The target is a bacterial PIN domain-containing protein.

Target sequence: MGTVRKVVIVFLDANILFSAALGGESFSLLWDLAQQGKIILLSSPYCMIEARRNIERKRPQALSNFEEKLSGVHSVVSRITMNFQSDLNDKDRPVFDDAIAAGVDVLLTGDVRHFGLLRKRSDLPLRVMSLRTFLLHE

Starting minibinder: PRRPFTRRERREIRELEELIAELRRMYRERGEDEDDDGDEFTPAESRIFSRAYRYYRRYIRRQ

Backbone model:
Amino acid sequence: MGTVRKVVIVFLDANILFSAALGGESFSLLWDLAQQGKIILLSSPYCMIEARRNIERKRPQALSNFEEKLSGVHSVVSRITMNFQSDLNDKDRPVFDDAIAAGVDVLLTGDVRHFGLLRKRSDLPLRVMSLRTFLLHE
Amino acid sequence: PRRPFTRRERREIRELEELIAELRRMYRERGEDEDDDGDEFTPAESRIFSRAYRYYRRYIRRQ
Repeated sequence: MGTVRKVVIVFLDANILFSAALGGESFSLLWDLAQQGKIILLSSPYCMIEARRNIERKRPQALSNFEEKLSGVHSVVSRITMNFQSDLNDKDRPVFDDAIAAGVDVLLTGDVRHFGLLRKRSDLPLRVMSLRTFLLHE
Repeated sequence: PRRPFTRRERREIRELEELIAELRRMYRERGEDEDDDGDEFTPAESRIFSRAYRYYRRYIRRQ
């Protein structure tokens, strides 16, 4: 039996994808960890389309960097809707459902306050956190 | 055989370790406000992170 590696599976929401396209050393470190095989970056078509749309509208010069970073992110399609009861709004629920269905360890978001009540629940199969928390805690 | 790192390089690796420890201390001091918008680096944290990241790129990322 070979050695079992702990690889943290990380789901990126749309605002994380948007911010990554703008650049920054914290995001560069995140992608470096993925390149080293220490984490796996996942997102969904919903998040990727939303991020791309925002980049095209607000920062079109970042689009090429966005596509480059996206090449390191695995796209997952939810085939099962989770039935967690939550107070999430219509935009946050698909993100949360996709992350749960993908089986990730961490949901990274820039809107941690929108997920605030879910962050405190110990019965969830994933943790919701900011990039700062992820990098400094991990 | 020769050592893999010079004296200057060993000093810089030690500084990287110290910068990481400092970042984690600053994180722990703020972590009690998890429901806060403390998800952004402070200016002090950003400066320390930038210094640490430069050393990380030089010594750790290159495998």

All structures and changes in binding described here come from computation, not from measurement.

The first mutant is D39→N/R61→A. The binder's loop residue D39 rests against target S130, and R61, in its second helix, forms a salt bridge with target D32. The pair appears to improve predicted binding and becomes the running best. N39 keeps the S130 contact without the negative charge, while A61 only grazes target Q36. That salt bridge seems dispensable, though neither mutation can be credited alone.

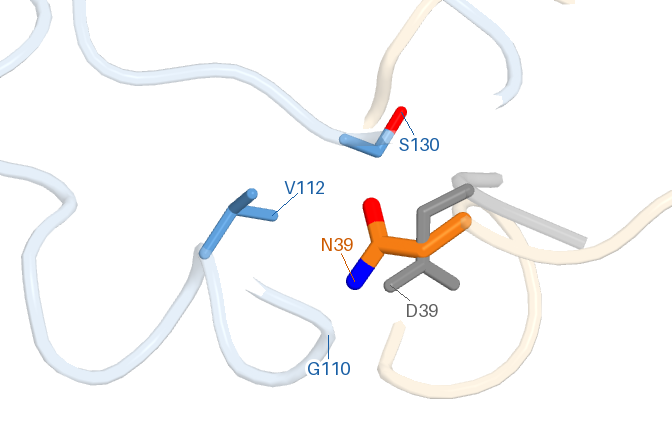
D39→N near target G110, V112 and S130, with the old side chain gray, the new one orange and target residues blue. The close-ups each come from a single predicted structure, whose polar contacts are dashed; the description keeps to bonds found in a majority of the models.

Next is N39→A/F49→L. N39 touches target S130, and F49, in the second helix, lies against target E25, S26, L29 and L135. As for this pair, the binder ends up binding worse in the prediction, and both mutations are dropped. The model cannot place the mutant reliably. Leucine may fill the F49 site less well than a ring, or the loss of the amide at 39 may matter.

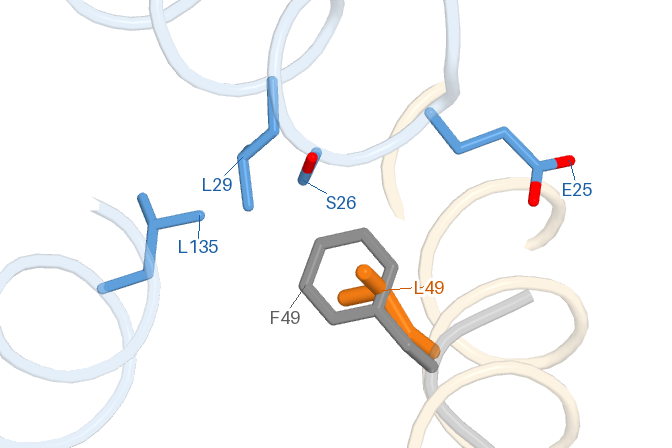
F49→L with target E25, S26, L29 and L135.

Y56→L changes a second-helix tyrosine that packs against target L29 and hydrogen-bonds to target Q36. For predicted binding, the mutation is harmful, so Y56 stays. L56 still reaches L29 but has no hydroxyl to offer Q36. New contacts from binder N39 to target F27 and binder I60 to target L33 apparently do not compensate.

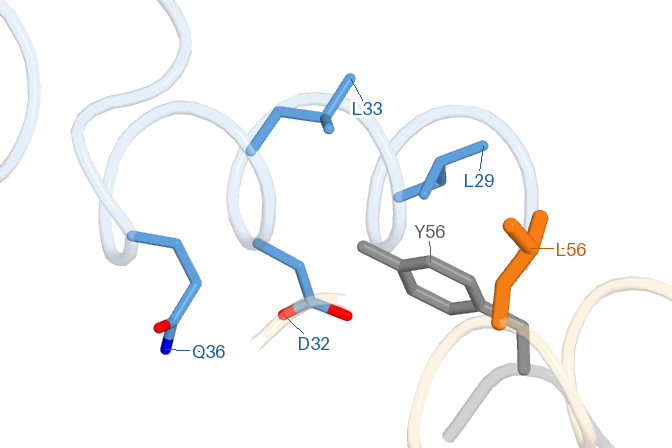
Y56→L with target L29, D32, L33 and Q36.

R54→H/Y56→R changes the same tyrosine along with R54, which has no steady contact with the target. The modelled interaction loses a great deal of strength against the running best, and the pair is discarded. No trustworthy pose emerges. A flexible, charged arginine is plausibly a poor partner for target L29, although H54 may share the blame.

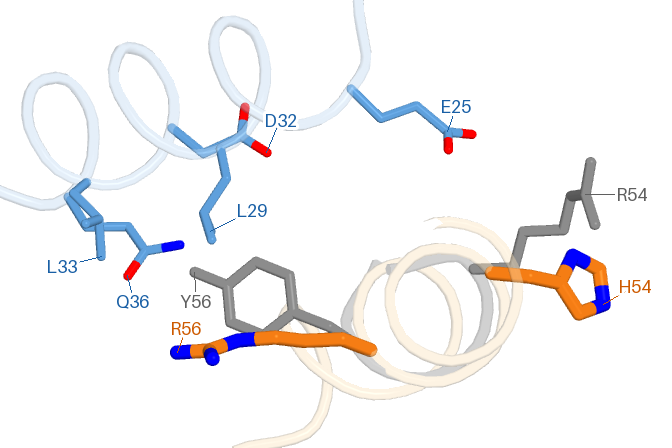
R54→H/Y56→R, superimposed near target E25, L29, D32, L33 and Q36.

E32→I replaces a binder loop glutamate that, in the running best, forms a salt bridge with target R119 and both touches and hydrogen-bonds to target T133. It appears to impair predicted binding and is not kept. The mutant's position is uncertain. Isoleucine can make neither polar bond, which may matter in the loop as it stands.

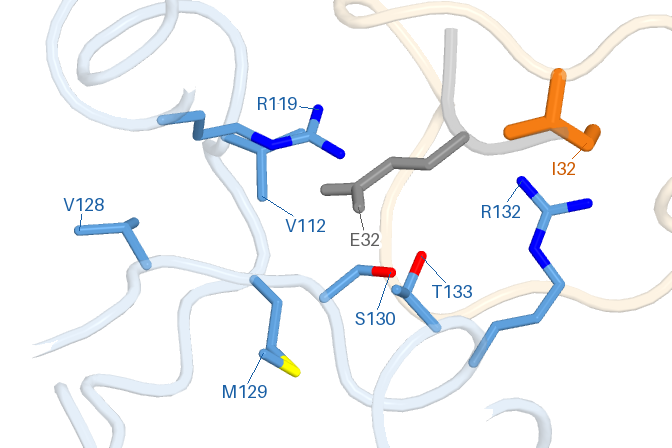
E32→I with target V112, R119, S130, R132 and T133.

E32→L puts leucine in place of the same glutamate, the partner of target R119 and T133. As for this mutation, the binder ends up with weaker predicted binding, and E32 stays. Again the pose is unresolved. Moving the side chain's branch point does not help, suggesting that the lost polar contacts matter more than shape in this background.

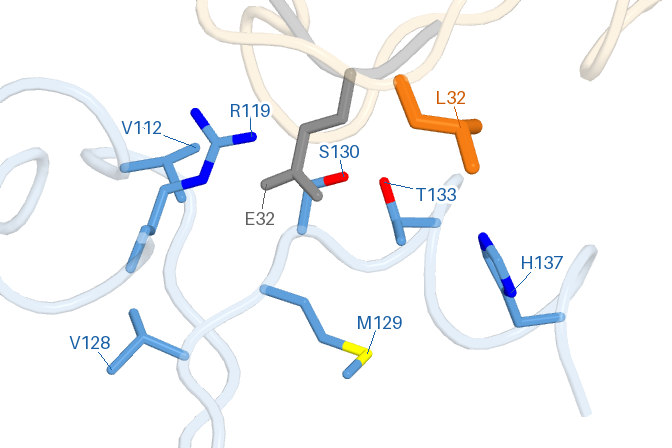
E32→L with target V112, R119, S130, T133 and H137.

Y27→L/F49→Y/Y53→T alters three binder aromatics. Y27, in the first helix, lies against target R132, T133, L136 and H137 and hydrogen-bonds to T133. F49 covers target E25, S26, L29 and L135, while Y53 covers target E25, S28 and L29 and hydrogen-bonds to target D32. For computed binding, the combination is very harmful and is rejected. There is no dependable pose. Removing two rings and adding a hydroxyl near leucines could each spoil the packing, and the effects cannot be separated.

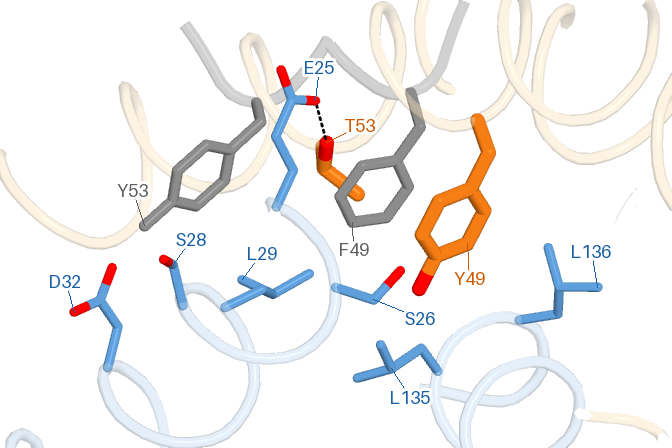
F49→Y/Y53→T with target E25, S26, S28, L29, D32 and L135.

E45→Y replaces the second-helix glutamate that forms a salt bridge with target R132. The predicted interaction becomes much weaker than that of the running best, so E45 remains. The model finds no convincing placement. Because this is a lone mutation, it points to position 45 itself, where a bulky neutral ring probably cannot stand in for a carboxylate beside the arginine.

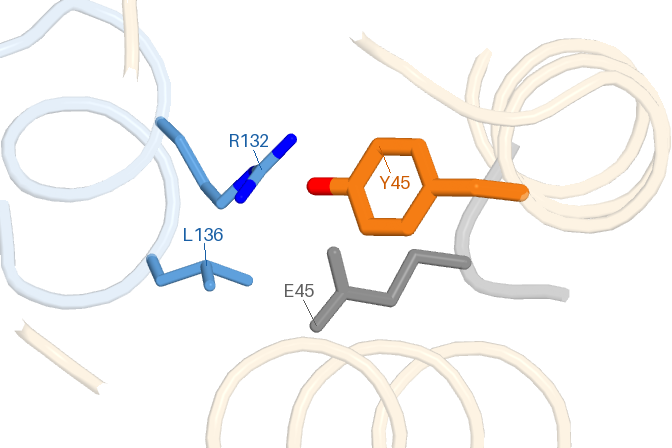
E45→Y with target R132 and L136.

D33→H/E34→I/F41→Y lies wholly in the binder's loop. D33 and E34 only brush target R119, whereas F41 sits against target S26, R132 and L136. The set appears to impair predicted binding severely and is dropped. With the pose uncertain, the cause is open: the loop loses two acids near a basic surface, and the added hydroxyl at 41 may not fit.

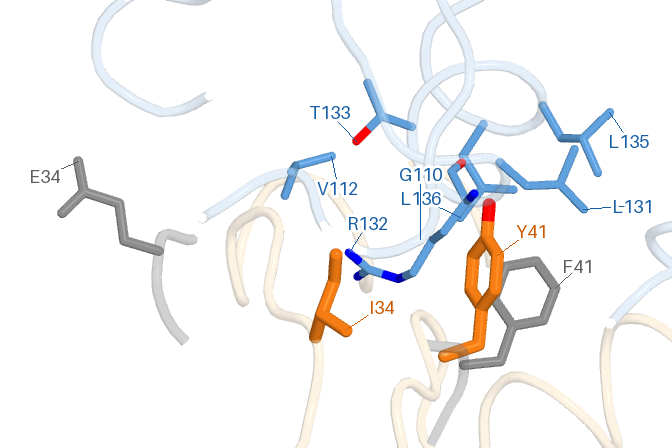
E34→I/F41→Y, superimposed near target V112, L131, R132, T133 and L136.

D36→E lengthens a loop acid that makes only glancing contact with target R113. As for this mutation, the binder ends up binding far better in the prediction, and it joins the running best. E36 has no steady target contact, so the contacts do not explain the gain. A shift in the loop's preferred shape is one possibility.

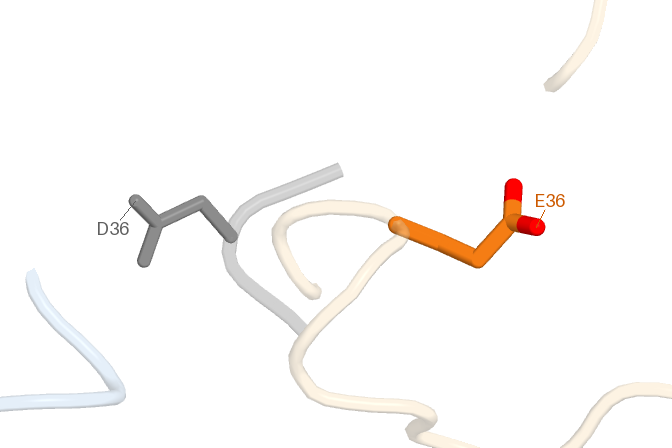
D36→E, superimposed, with no target residue close enough to draw.

In D35→E/Y53→W, loop residue D35 starts without a steady target contact, while Y53 lies on target E25, S28 and L29 and hydrogen-bonds to target D32. For predicted binding, the pair is essentially inconsequential, and the running best stands. E35 stays clear of the target, and W53 keeps the packing but loses the hydrogen bond. Binder Y56 now bonds to target D32 and binder E34 pairs with target K120, perhaps making up the difference.

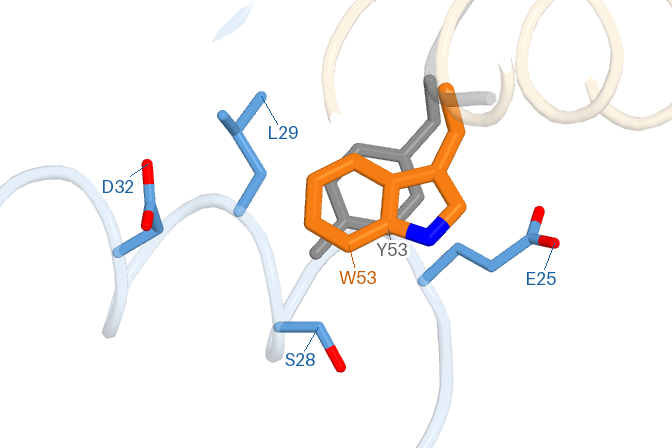
Y53→W with target E25, S28, L29 and D32.

R30→A/E34→D changes two loop residues: R30 sits close to the like charge of target R132, and E34 skims target R113 and R119. The computed interaction loses much of its strength against the running best, and neither mutation is retained. A30 hardly touches R132, and D34 has no steady contact. Binder G31 loses its backbone hydrogen bond to target R132, and binder N39 leaves target S130. Any relief from charge repulsion seems outweighed by a rearranged loop.

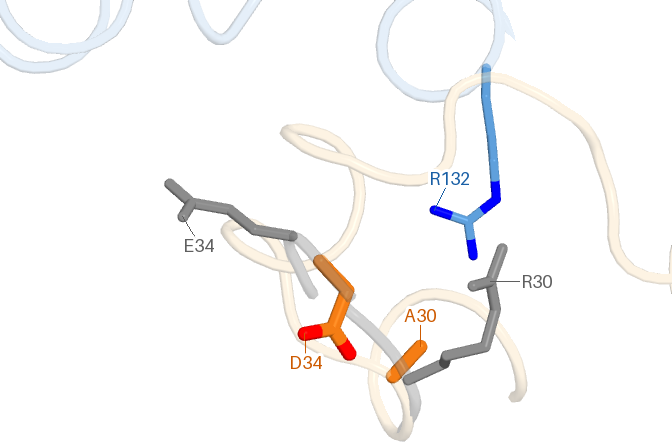
R30→A/E34→D, superimposed near target R132.

D35→E now comes alone, again replacing an aspartate with no steady target contact. It appears to impair predicted binding and is set aside. E35 merely grazes target V112 and R119, which does not explain the loss. The comparison hints that W53 offset a cost in the earlier pair.

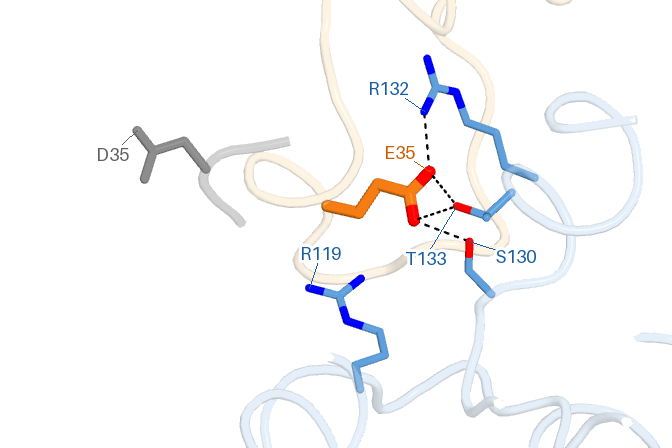
D35→E, superimposed near target R119, S130, R132 and T133.

E34→R/E45→Q/Y56→H alters E34, lightly touching target R113 and R119; E45, paired with target R132; and Y56, which packs on target L29 and D32 and bonds to target Q36. As for this trio, the binder ends up with much worse predicted binding, and it is abandoned. No reliable pose is found. R34 brings positive charge toward arginines, Q45 cannot form a salt bridge, and H56 offers a smaller ring, so any of them could contribute.

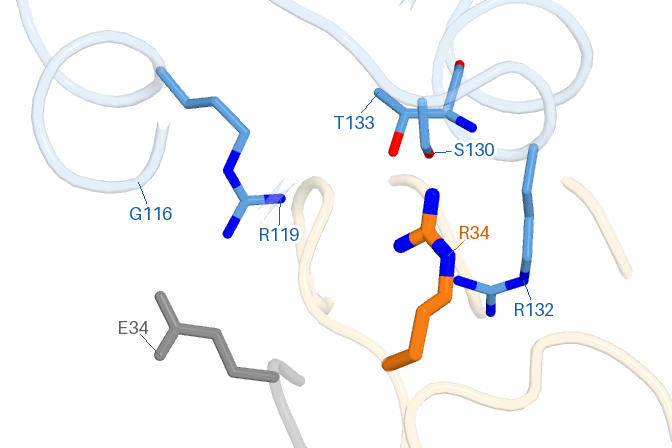
E34→R, superimposed near target R119, S130, R132 and T133.

L23→Y/N39→G changes a first-helix leucine resting on target L136 and the loop asparagine touching target S130. For modelled binding, the pair is strongly harmful and is not carried forward. The binder's placement becomes uncertain. Tyrosine may crowd the leucine-to-leucine contact, and glycine may loosen the loop. Both mutants that remove N39 fare poorly, but each carries another mutation.

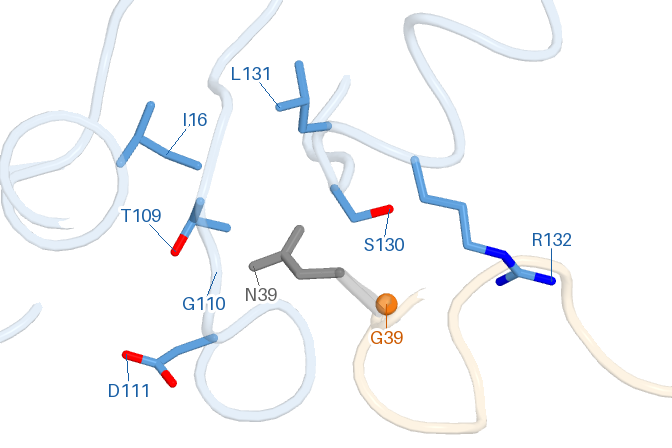
N39→G with target I16, G110, S130, L131 and R132.

E12→D/D35→E/E40→G involves little direct contact: first-helix E12 and loop D35 have no steady partner, and loop E40 just brushes target R132. The predicted interaction gains strength, and this mutant becomes the running best. D12 stays away from the target and G40 still brushes R132, but E35 now forms a salt bridge with target R113. Binder N39 trades target S130 for a hydrogen bond to S26 and packing on F27. Binder R24 gains contact with target L136, while binder Y27 loses its bond to target T133. Since D35→E alone was unfavorable, its partners probably matter, perhaps because glycine lets the loop settle differently.

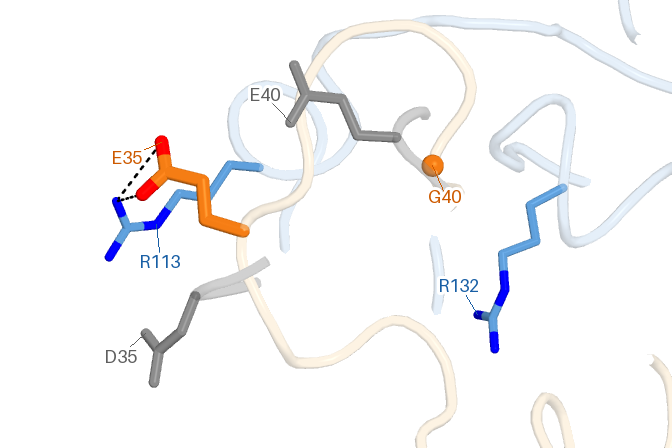
D35→E/E40→G, superimposed near target R113 and R132.

Y27→L/F41→L swaps out two rings: Y27 against target R132, T133, L136 and H137, and F41 against target S26, R132 and L136. It appears to impair predicted binding greatly, so both rings stay. Each leucine reaches only R132. Binder N39 also loses its packing on target L131 and its backbone bond with R132, and new bonds from binder E36 and G40 to R132 do not rescue the mutant. The rings likely supply the breadth to cover R132 and L136 together.

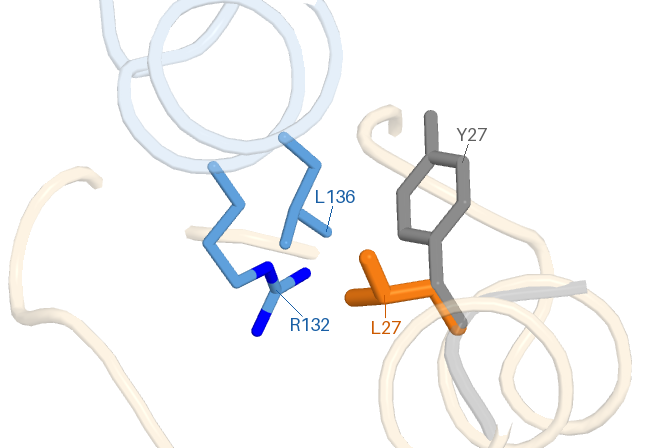
Y27→L, superimposed near target R132 and L136.

E32→L/E34→A removes two loop acids. E32 binds target R119 and T133, while E34 now has no steady contact. As for this pair, the binder ends up binding better in the prediction, and both mutations enter the running best. L32 only grazes target R132, and A34 has no steady partner. Binder E45 adds packing to its salt bridge with R132, and binder R30 no longer holds its charge near that arginine. E32→L was unfavorable earlier, so the gain probably depends on A34 or the intervening mutations rather than on a leucine contact.

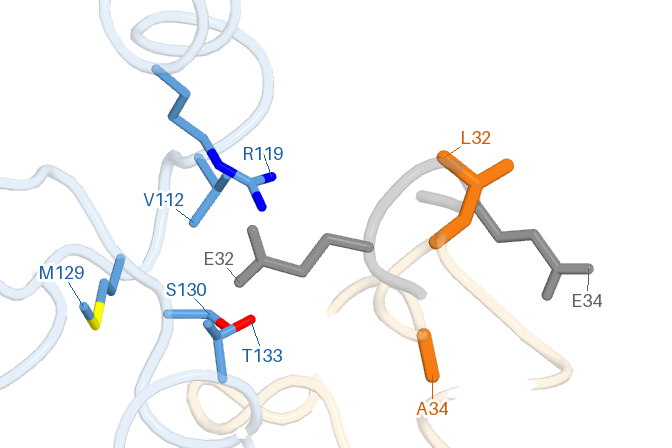
E32→L/E34→A with target V112, R119, M129, S130 and T133.

R28→F/R30→K changes first-helix R28, which has no steady target contact, and R30, which makes a backbone hydrogen bond to target R132. For predicted binding, the pair is very harmful and is dropped. F28 finds no partner, and K30 scarcely touches R132. Binder R24 loses its packing on target L136 and E138, and binder R57 loses its salt bridge with target D32. Losses across both helices suggest that the binder shifts, though either mutation could be responsible.

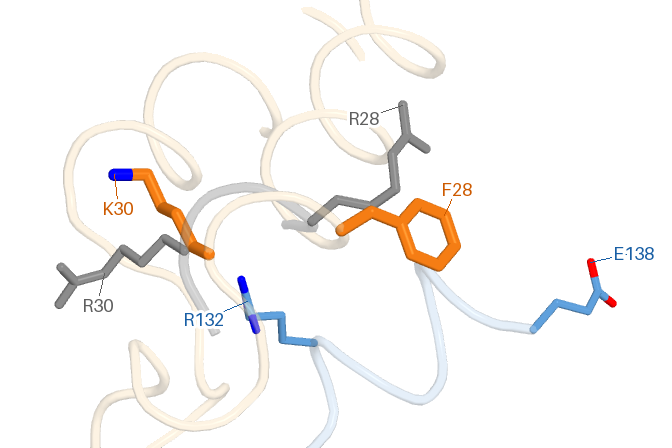
R28→F/R30→K with target R132 and E138.

The overall best carries E12→D/E32→L/E34→A/D35→E/D36→E/D39→N/E40→G/R61→A. It has a confidently modelled interface and is predicted to bind far better than the starting design.

Final sequence: PRRPFTRRERRDIRELEELIAELRRMYRERGLDAEEDGNGFTPAESRIFSRAYRYYRRYIARQ

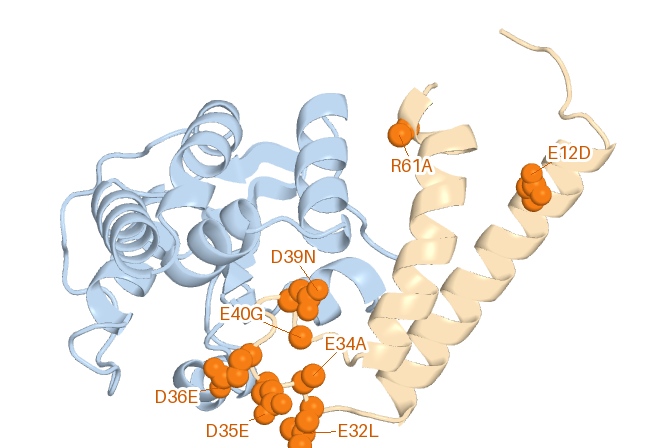
The final complex, with the target pale blue, the binder pale orange and side chains that differ from the start as orange spheres.

The predictions favor a binder that covers two neighboring parts of this target with aromatic rings. Along the target helix bearing E25, L29, D32 and Q36, binder F49, Y53 and Y56 provide the packing, and the tyrosines add hydrogen bonds to D32 and Q36. Binder S50 bonds to target E25, and binder R57 pairs with target D32. Around target R132 and L136, binder Y27 and F41 supply broad rings, supported by L23 and R24 against L136.

Target R132 is the polar hub. It is met by the binder's acids D33 and E45 and by backbone hydrogen bonds involving R30 and N39, whose neutral amide side chain also lies by target S26 and F27.

The predictions argue against replacing E45 with a neutral ring or shrinking the interface aromatics, with single-mutation evidence at 45 and 56. Tryptophan at 53 seems tolerated, while mutants replacing R30 or N39 fare poorly, always alongside other changes. Most retained mutations lie in the loop, often with little direct contact. Its acids at 32 and 35 give different outcomes in different company, so loop mutations are best judged together and in the current background.